# Refining a nanobody against a DUF6894 family protein

The target, a DUF6894 family protein from Phenylobacterium sp., poses a problem of mixed chemistry. Its site combines loops rich in aspartate with a helical surface where methionine and isoleucine lie among charged residues. A binder has to cover the greasy patches while accommodating the polar groups around them.

Target sequence, possibly a single domain: MPKFYFHTQDGHVTHDEDGTILPNLASARREAVRISCQMLRMREDEFWLTRSWQMTVTDEVGLVLFPIDVAAHLSPAVAGTLP

Starting nanobody: QVQLQESGGGLVQPGGSLRLSCAASGFTKMITKMRWYRQAPGEEREFVAFINVLTSSINYADSVKGRFTISRDNGKNTLYLQMNSLKPEDTAVYFCVADLYRDPKSWGQGTQVTVSS

Every structure and outcome here comes from computation, with no experimental check. Numbering is sequential along each chain rather than by an antibody scheme. Substitutions are always in the nanobody, and the target's residues are labelled as such. Each variant is built on and compared with the reference, the best design so far.

## K29Y/K105R

Lys29 in CDR1 has no steady partner, while Lys105 in CDR3 forms a salt bridge with target Asp18. The predicted effect is negative. Although arginine preserves the charge, the variant has no reliable modelled pose, so the cause is unclear.

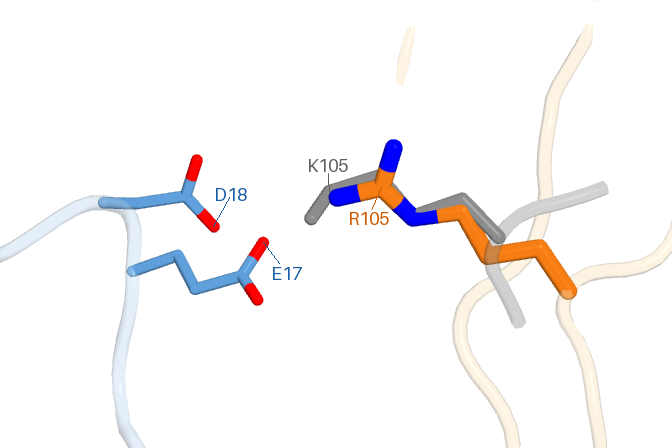
K105R near target Glu17 and Asp18, with the old side chain gray, the new one orange and target residues blue. Here and below, any dashes link polar atoms that lie close in one sampled model; the discussion ignores those that don't recur across predictions.

## K33N/L54S/R102S

Lys33 pairs with target Asp16, and Leu54 in CDR2 rests on target Gln38 and Met39. Arg102 bridges to target Asp10 and lies against target His12. The variant comes out behind in the prediction. Its placement is uncertain, plausibly because two positive charges and a hydrophobic side chain disappear together.

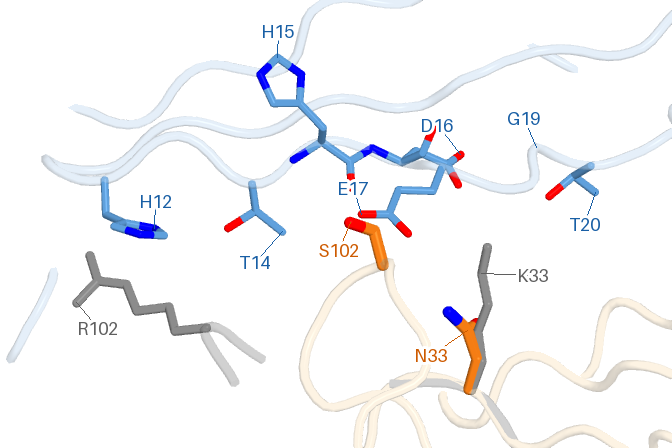
R102S and K33N, overlaid on the reference pose, near target His12 and Asp16.

## K29Y/R35H/K105R

The first pair returns with a substitution of Arg35, which packs against target Asp18 and forms a salt bridge with it. The predicted effect is positive, and this becomes the reference. His35 only grazes Asp18, Arg105 keeps its position's bridge to it, and Tyr29 brushes target Met42. Arg102 gains a bridge to target Glu46.

Only R35H separates this from the first variant, so it makes the difference in this background. Perhaps two arginines crowd one aspartate, though the contacts do not establish that.

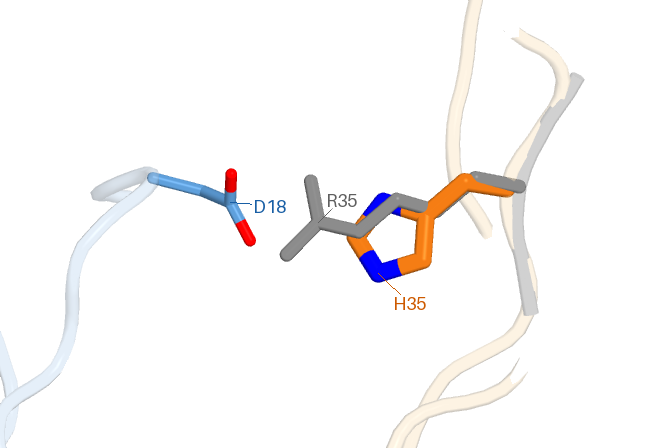
R35H beside target Asp18.

## T32I/N59W/R105N

Thr32 lightly touches target Met39 and Met42, and Arg105 pairs with target Asp18. Asn59 packs on target Thr20 and Ile21 and hydrogen-bonds to the latter's backbone. The variant falls far behind in the prediction, with no dependable pose. Tryptophan may be too bulky beside that backbone, and Asn105 cannot form a salt bridge.

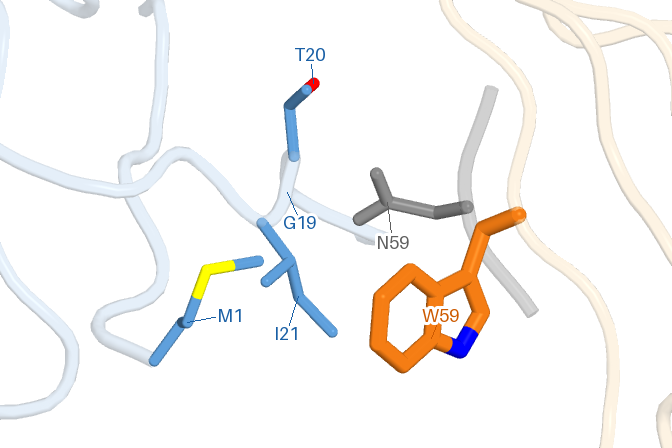
N59W near target Gly19, Thr20 and Ile21.

## T55D/R102Q

Thr55 nestles against target Glu31, Arg34 and Ile35, hydrogen-bonding to Glu31 and, through backbone, to Arg34. Arg102 contacts target His12 and Glu46. The predicted effect is strongly negative, and the docking is unresolved. Aspartate probably repels Glu31, while glutamine gives up the charge that paired with Glu46.

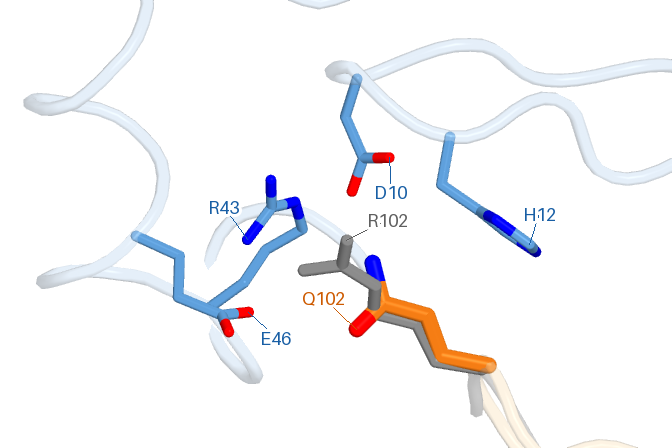
R102Q, overlaid on the reference pose, near target Asp10, His12, Arg43 and Glu46.

## M30L/F50V/Y101F

Met30 skims target Met42, and Phe50 covers target Gly19 and Thr20. Tyr101 packs on target Met39, Met42 and Arg43 and hydrogen-bonds to target Asp10, Arg43 and Glu46. These conservative-looking substitutions come out far behind in the prediction. No clear pose emerges, but losing the ring at 50 or the hydroxyl at 101 could be responsible.

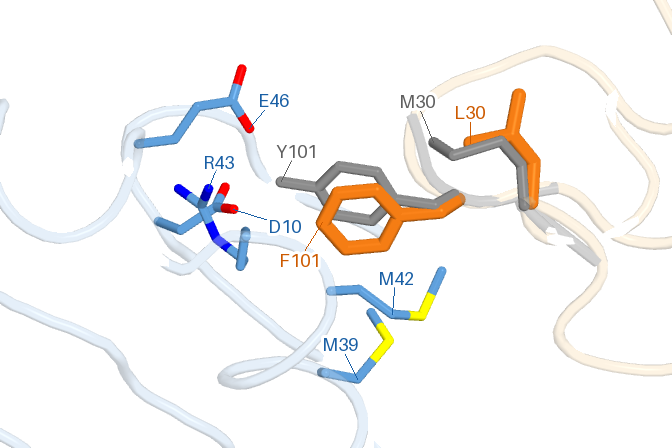
Y101F and M30L, overlaid on the reference pose, near target Asp10, Met39, Met42 and Arg43.

## M30I/S57I

Met30 makes only a glancing contact with target Met42, and Ser57 hydrogen-bonds to target Glu31. The variant comes out ahead in the prediction and becomes the reference. Ile30 packs on target Met42 and Arg43, Ile57 on target Leu22 and Glu31, and Tyr101 now also leans on target Asp10. Added nonpolar contact seems to outweigh the lost hydrogen bond, though neither isoleucine can be credited alone.

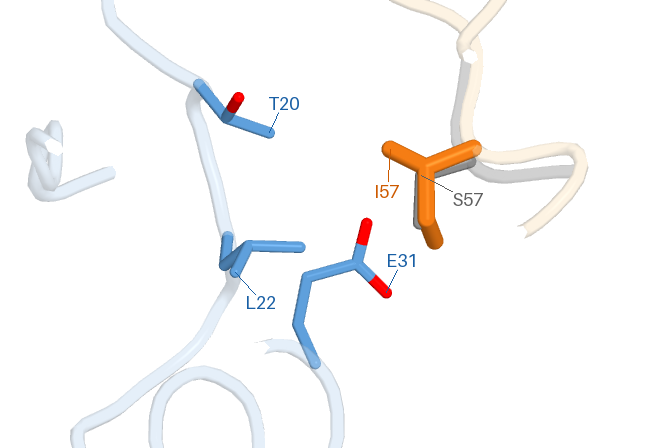
S57I among target Thr20, Leu22 and Glu31.

## N52S/Y101F

Asn52 grazes target Glu31 and Ile35. Tyr101 hydrogen-bonds to target Asp10 and packs on it and on target Met39 and Arg43. Here the predicted effect is negative. Ser52 stays marginal, while Phe101 extends its packing to target Thr14 and Trp53 but loses the hydrogen bond. Elsewhere, Arg105 gains a bridge to target Glu17 and Asn59 leaves target Thr20. Extra packing may not compensate for the missing hydroxyl.

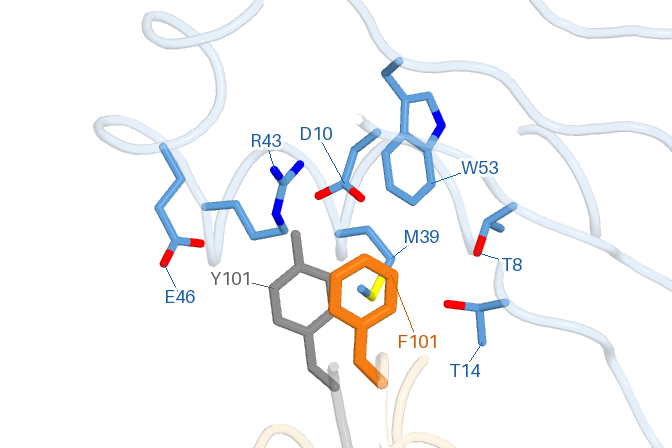
Y101F among target Asp10, Thr14, Met39, Arg43 and Trp53.

## L54F/R105E

Leu54 lies on target Gln38, Met39 and Met42, with a backbone hydrogen bond to Gln38. Arg105 pairs with target Asp18. The prediction puts this variant far behind. Phe54 keeps the packing but not the hydrogen bond, Glu105 finds no partner, and Thr55 slips off target Ile35. His35 now bonds to Asp18, yet reversing the charge near that aspartate is probably costly.

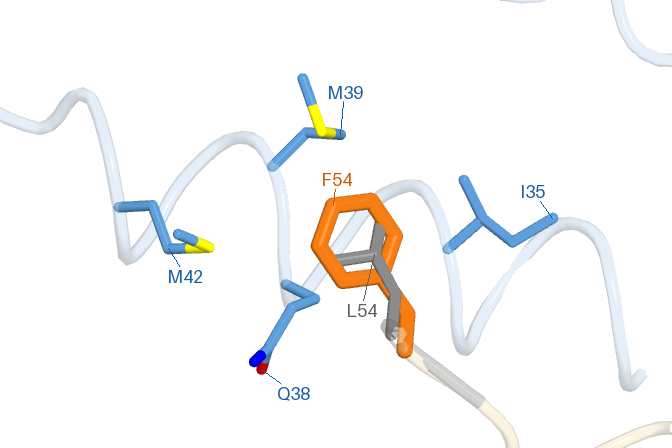
L54F near target Ile35, Gln38, Met39 and Met42.

## S56D/L100D

Neither Ser56 in CDR2 nor Leu100 in CDR3 touches the target steadily. The predicted effect is positive, making this the new reference. The aspartates have no steady partners either. Instead, Tyr29 gains packing and a hydrogen bond with target Arg43, and Ile30 reaches target Met39, while Arg102 loses a hydrogen bond to the backbone of target Asp10. Any benefit appears indirect, perhaps through loop shape.

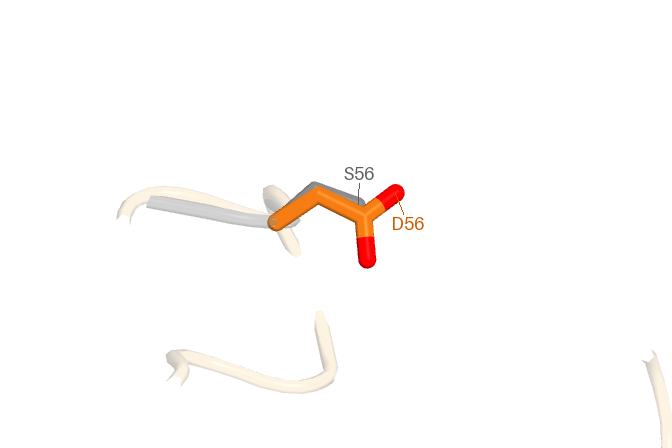
S56D, with no target residue close enough to draw.

## N59F/Y101M

Asn59 bonds to the backbone of target Ile21. Tyr101 bonds to target Asp10 and packs among target Thr14, Met39 and Arg43. A large negative effect is predicted, without a trustworthy pose. Neither nonpolar replacement can supply the original side chain's hydrogen bond, which may be the reason.

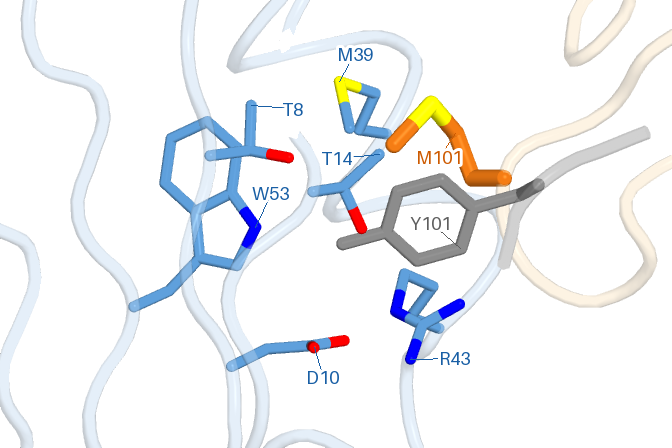
Y101M near target Asp10, Thr14, Met39, Arg43 and Trp53.

## I57D/N59T

Ile57 rests on target Leu22 and Glu31, and Asn59 on target Thr20 and Ile21. The variant comes out far behind in the prediction, its position undetermined. Aspartate would put a negative charge beside Glu31, and threonine may be too short to reach the Ile21 backbone.

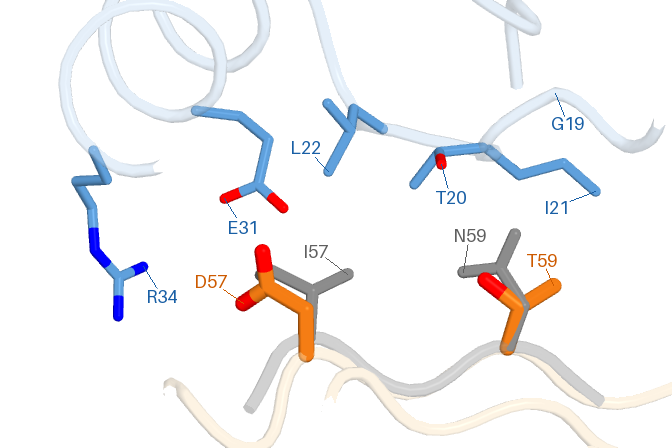
I57D and N59T, overlaid on the reference pose, near target Thr20, Ile21, Leu22 and Glu31.

## H35Y/Y101W/R102N

His35 just reaches target Asp18, and Tyr101 hydrogen-bonds to target Asp10. Arg102 lies on target His12, near the like charge of target Arg43. The predicted effect is strongly negative. Tyr35 bonds to Asp18, but Lys33 loses its bridge there. Trp101 reaches target Thr8 and Trp53 while losing Asp10, and Asn102 stays on His12. The forfeited polar pairings likely outweigh the new contacts.

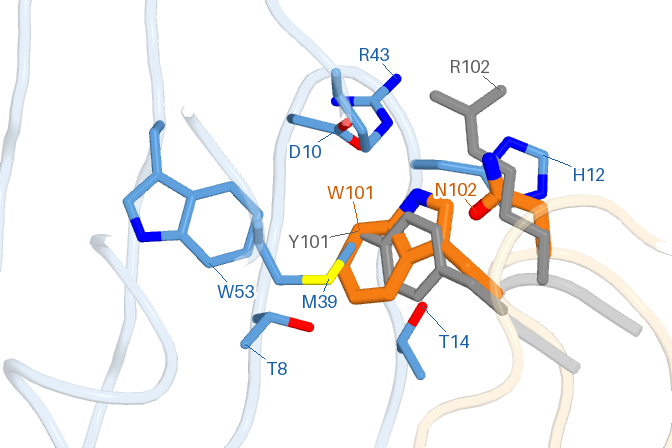
Y101W and R102N near target Thr8, Asp10, His12, Arg43 and Trp53.

## I57V/R105S

Ile57 spans target Leu22 and Glu31, while Arg105 bridges to target Asp18. This pair comes out behind in the prediction. The shorter valine keeps only Glu31, and Ser105 has no steady contact. New hydrogen bonds from His35 to Asp18 and from Tyr101 to target Thr14, the latter through backbone, apparently fail to make up the loss.

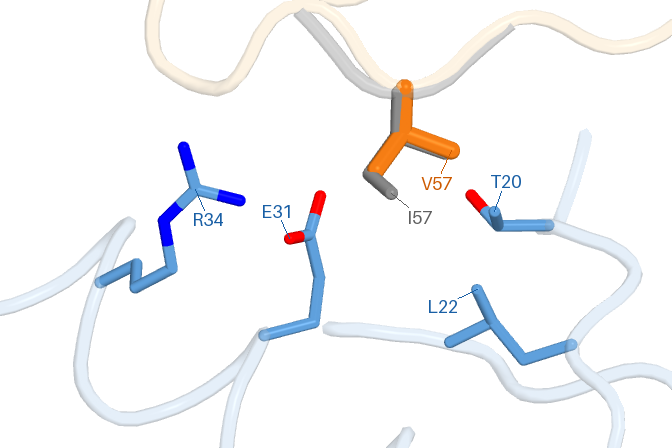
I57V near target Leu22 and Glu31.

## K33H/R102K

Lys33 forms salt bridges with target Asp16 and Asp18, and Arg102 packs on target His12. The predicted effect is large and negative, leaving the pose in doubt. Histidine, shorter and mostly neutral, probably cannot serve both aspartates, and lysine lacks arginine's flat guanidinium group.

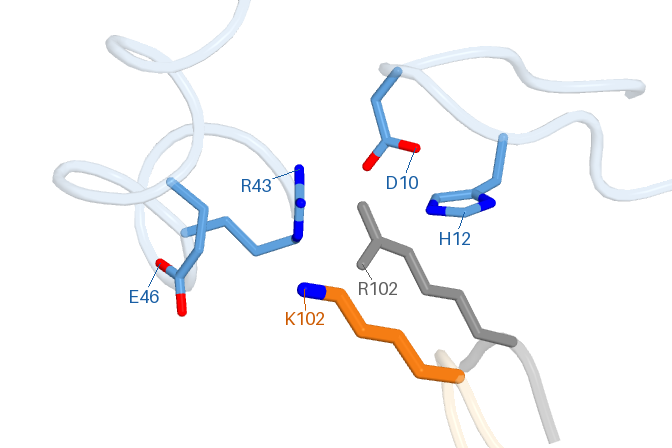
R102K, overlaid on the reference pose, near target Asp10, His12, Arg43 and Glu46.

## N52D/L54I/N59Q

Asn52 brushes target Glu31 and Ile35, Leu54 sits on target Gln38 and Met39, and Asn59 bonds to the backbone of target Ile21. In the prediction, the variant lands far behind and has no settled pose. Asp52 may repel Glu31, while altered branching at 54 and extra length at 59 could spoil a close fit.

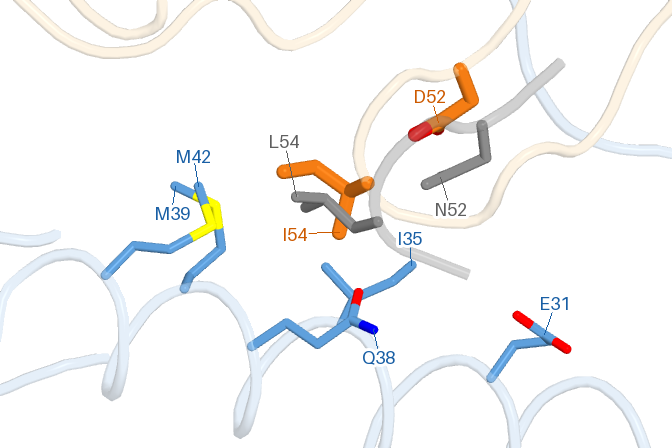
L54I and N52D near target Glu31, Ile35, Gln38 and Met39.

## Y29S/Y101I

Tyr29 packs on and hydrogen-bonds to target Arg43. Tyr101 contacts target Asp10, Thr14, Met39 and Arg43. The predicted effect is negative. Ser29 has no steady contact, Ile101 retains only Met39 and Arg43, and Ile30 loses Met39, although Arg102 regains target Glu46. The smaller side chains probably leave too much of this patch uncovered.

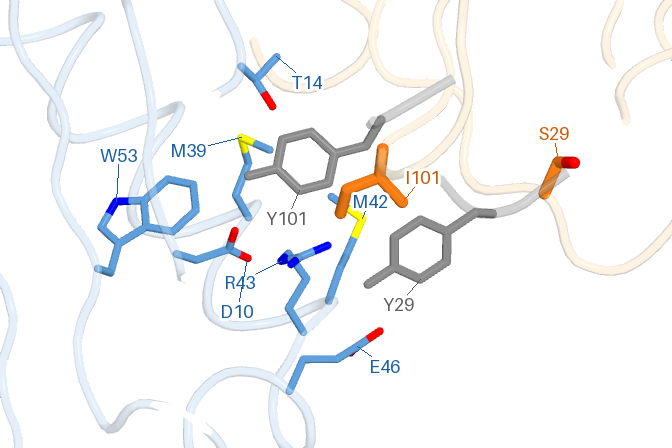
Y101I and Y29S near target Asp10, Thr14, Met39 and Arg43.

## The resulting design and what the site asks for

The best design is the S56D/L100D variant, which carries K29Y/M30I/R35H/S56D/S57I/L100D/K105R in all. It comes out far ahead of the start in the prediction, and its interface is modelled with confidence.

Final nanobody: QVQLQESGGGLVQPGGSLRLSCAASGFTYIITKMHWYRQAPGEEREFVAFINVLTDIINYADSVKGRFTISRDNGKNTLYLQMNSLKPEDTAVYFCVADDYRDPRSWGQGTQVTVSS

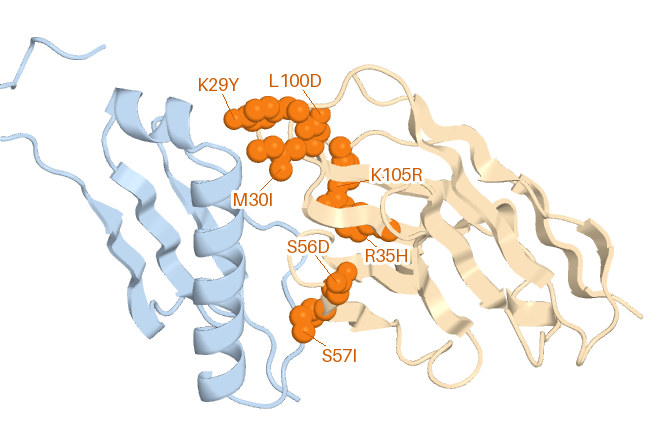
The final complex, with the target pale blue, the binder pale orange and side chains that differ from the start as orange spheres.

Because substitutions come in groups, the lessons for single positions are inferences. Against target Asp16 and Asp18, the predictions favor positive charges from Lys33 and Arg105, with histidine rather than another arginine at 35. Over the target's methionines and Arg43 they favor Tyr29, Ile30 and Leu54, along with Tyr101, whose ring packs while its hydroxyl reaches target Asp10. Arg102 is preferred against target His12, despite the like charge nearby.

Along target Thr20, Ile21 and Leu22, the favored side chains are an aromatic Phe50, a backbone-bonding Asn59 and a nonpolar Ile57. The small, polar Thr55 suits target Glu31 and Arg34.

The predictions argue against acidic residues near the target's carboxylates, at 52, 55, 57 and 105, although aspartate is accepted away from the interface at 56 and 100. They also discourage trading the hydrogen bonds of Asn59 or Tyr101 for more hydrophobic surface.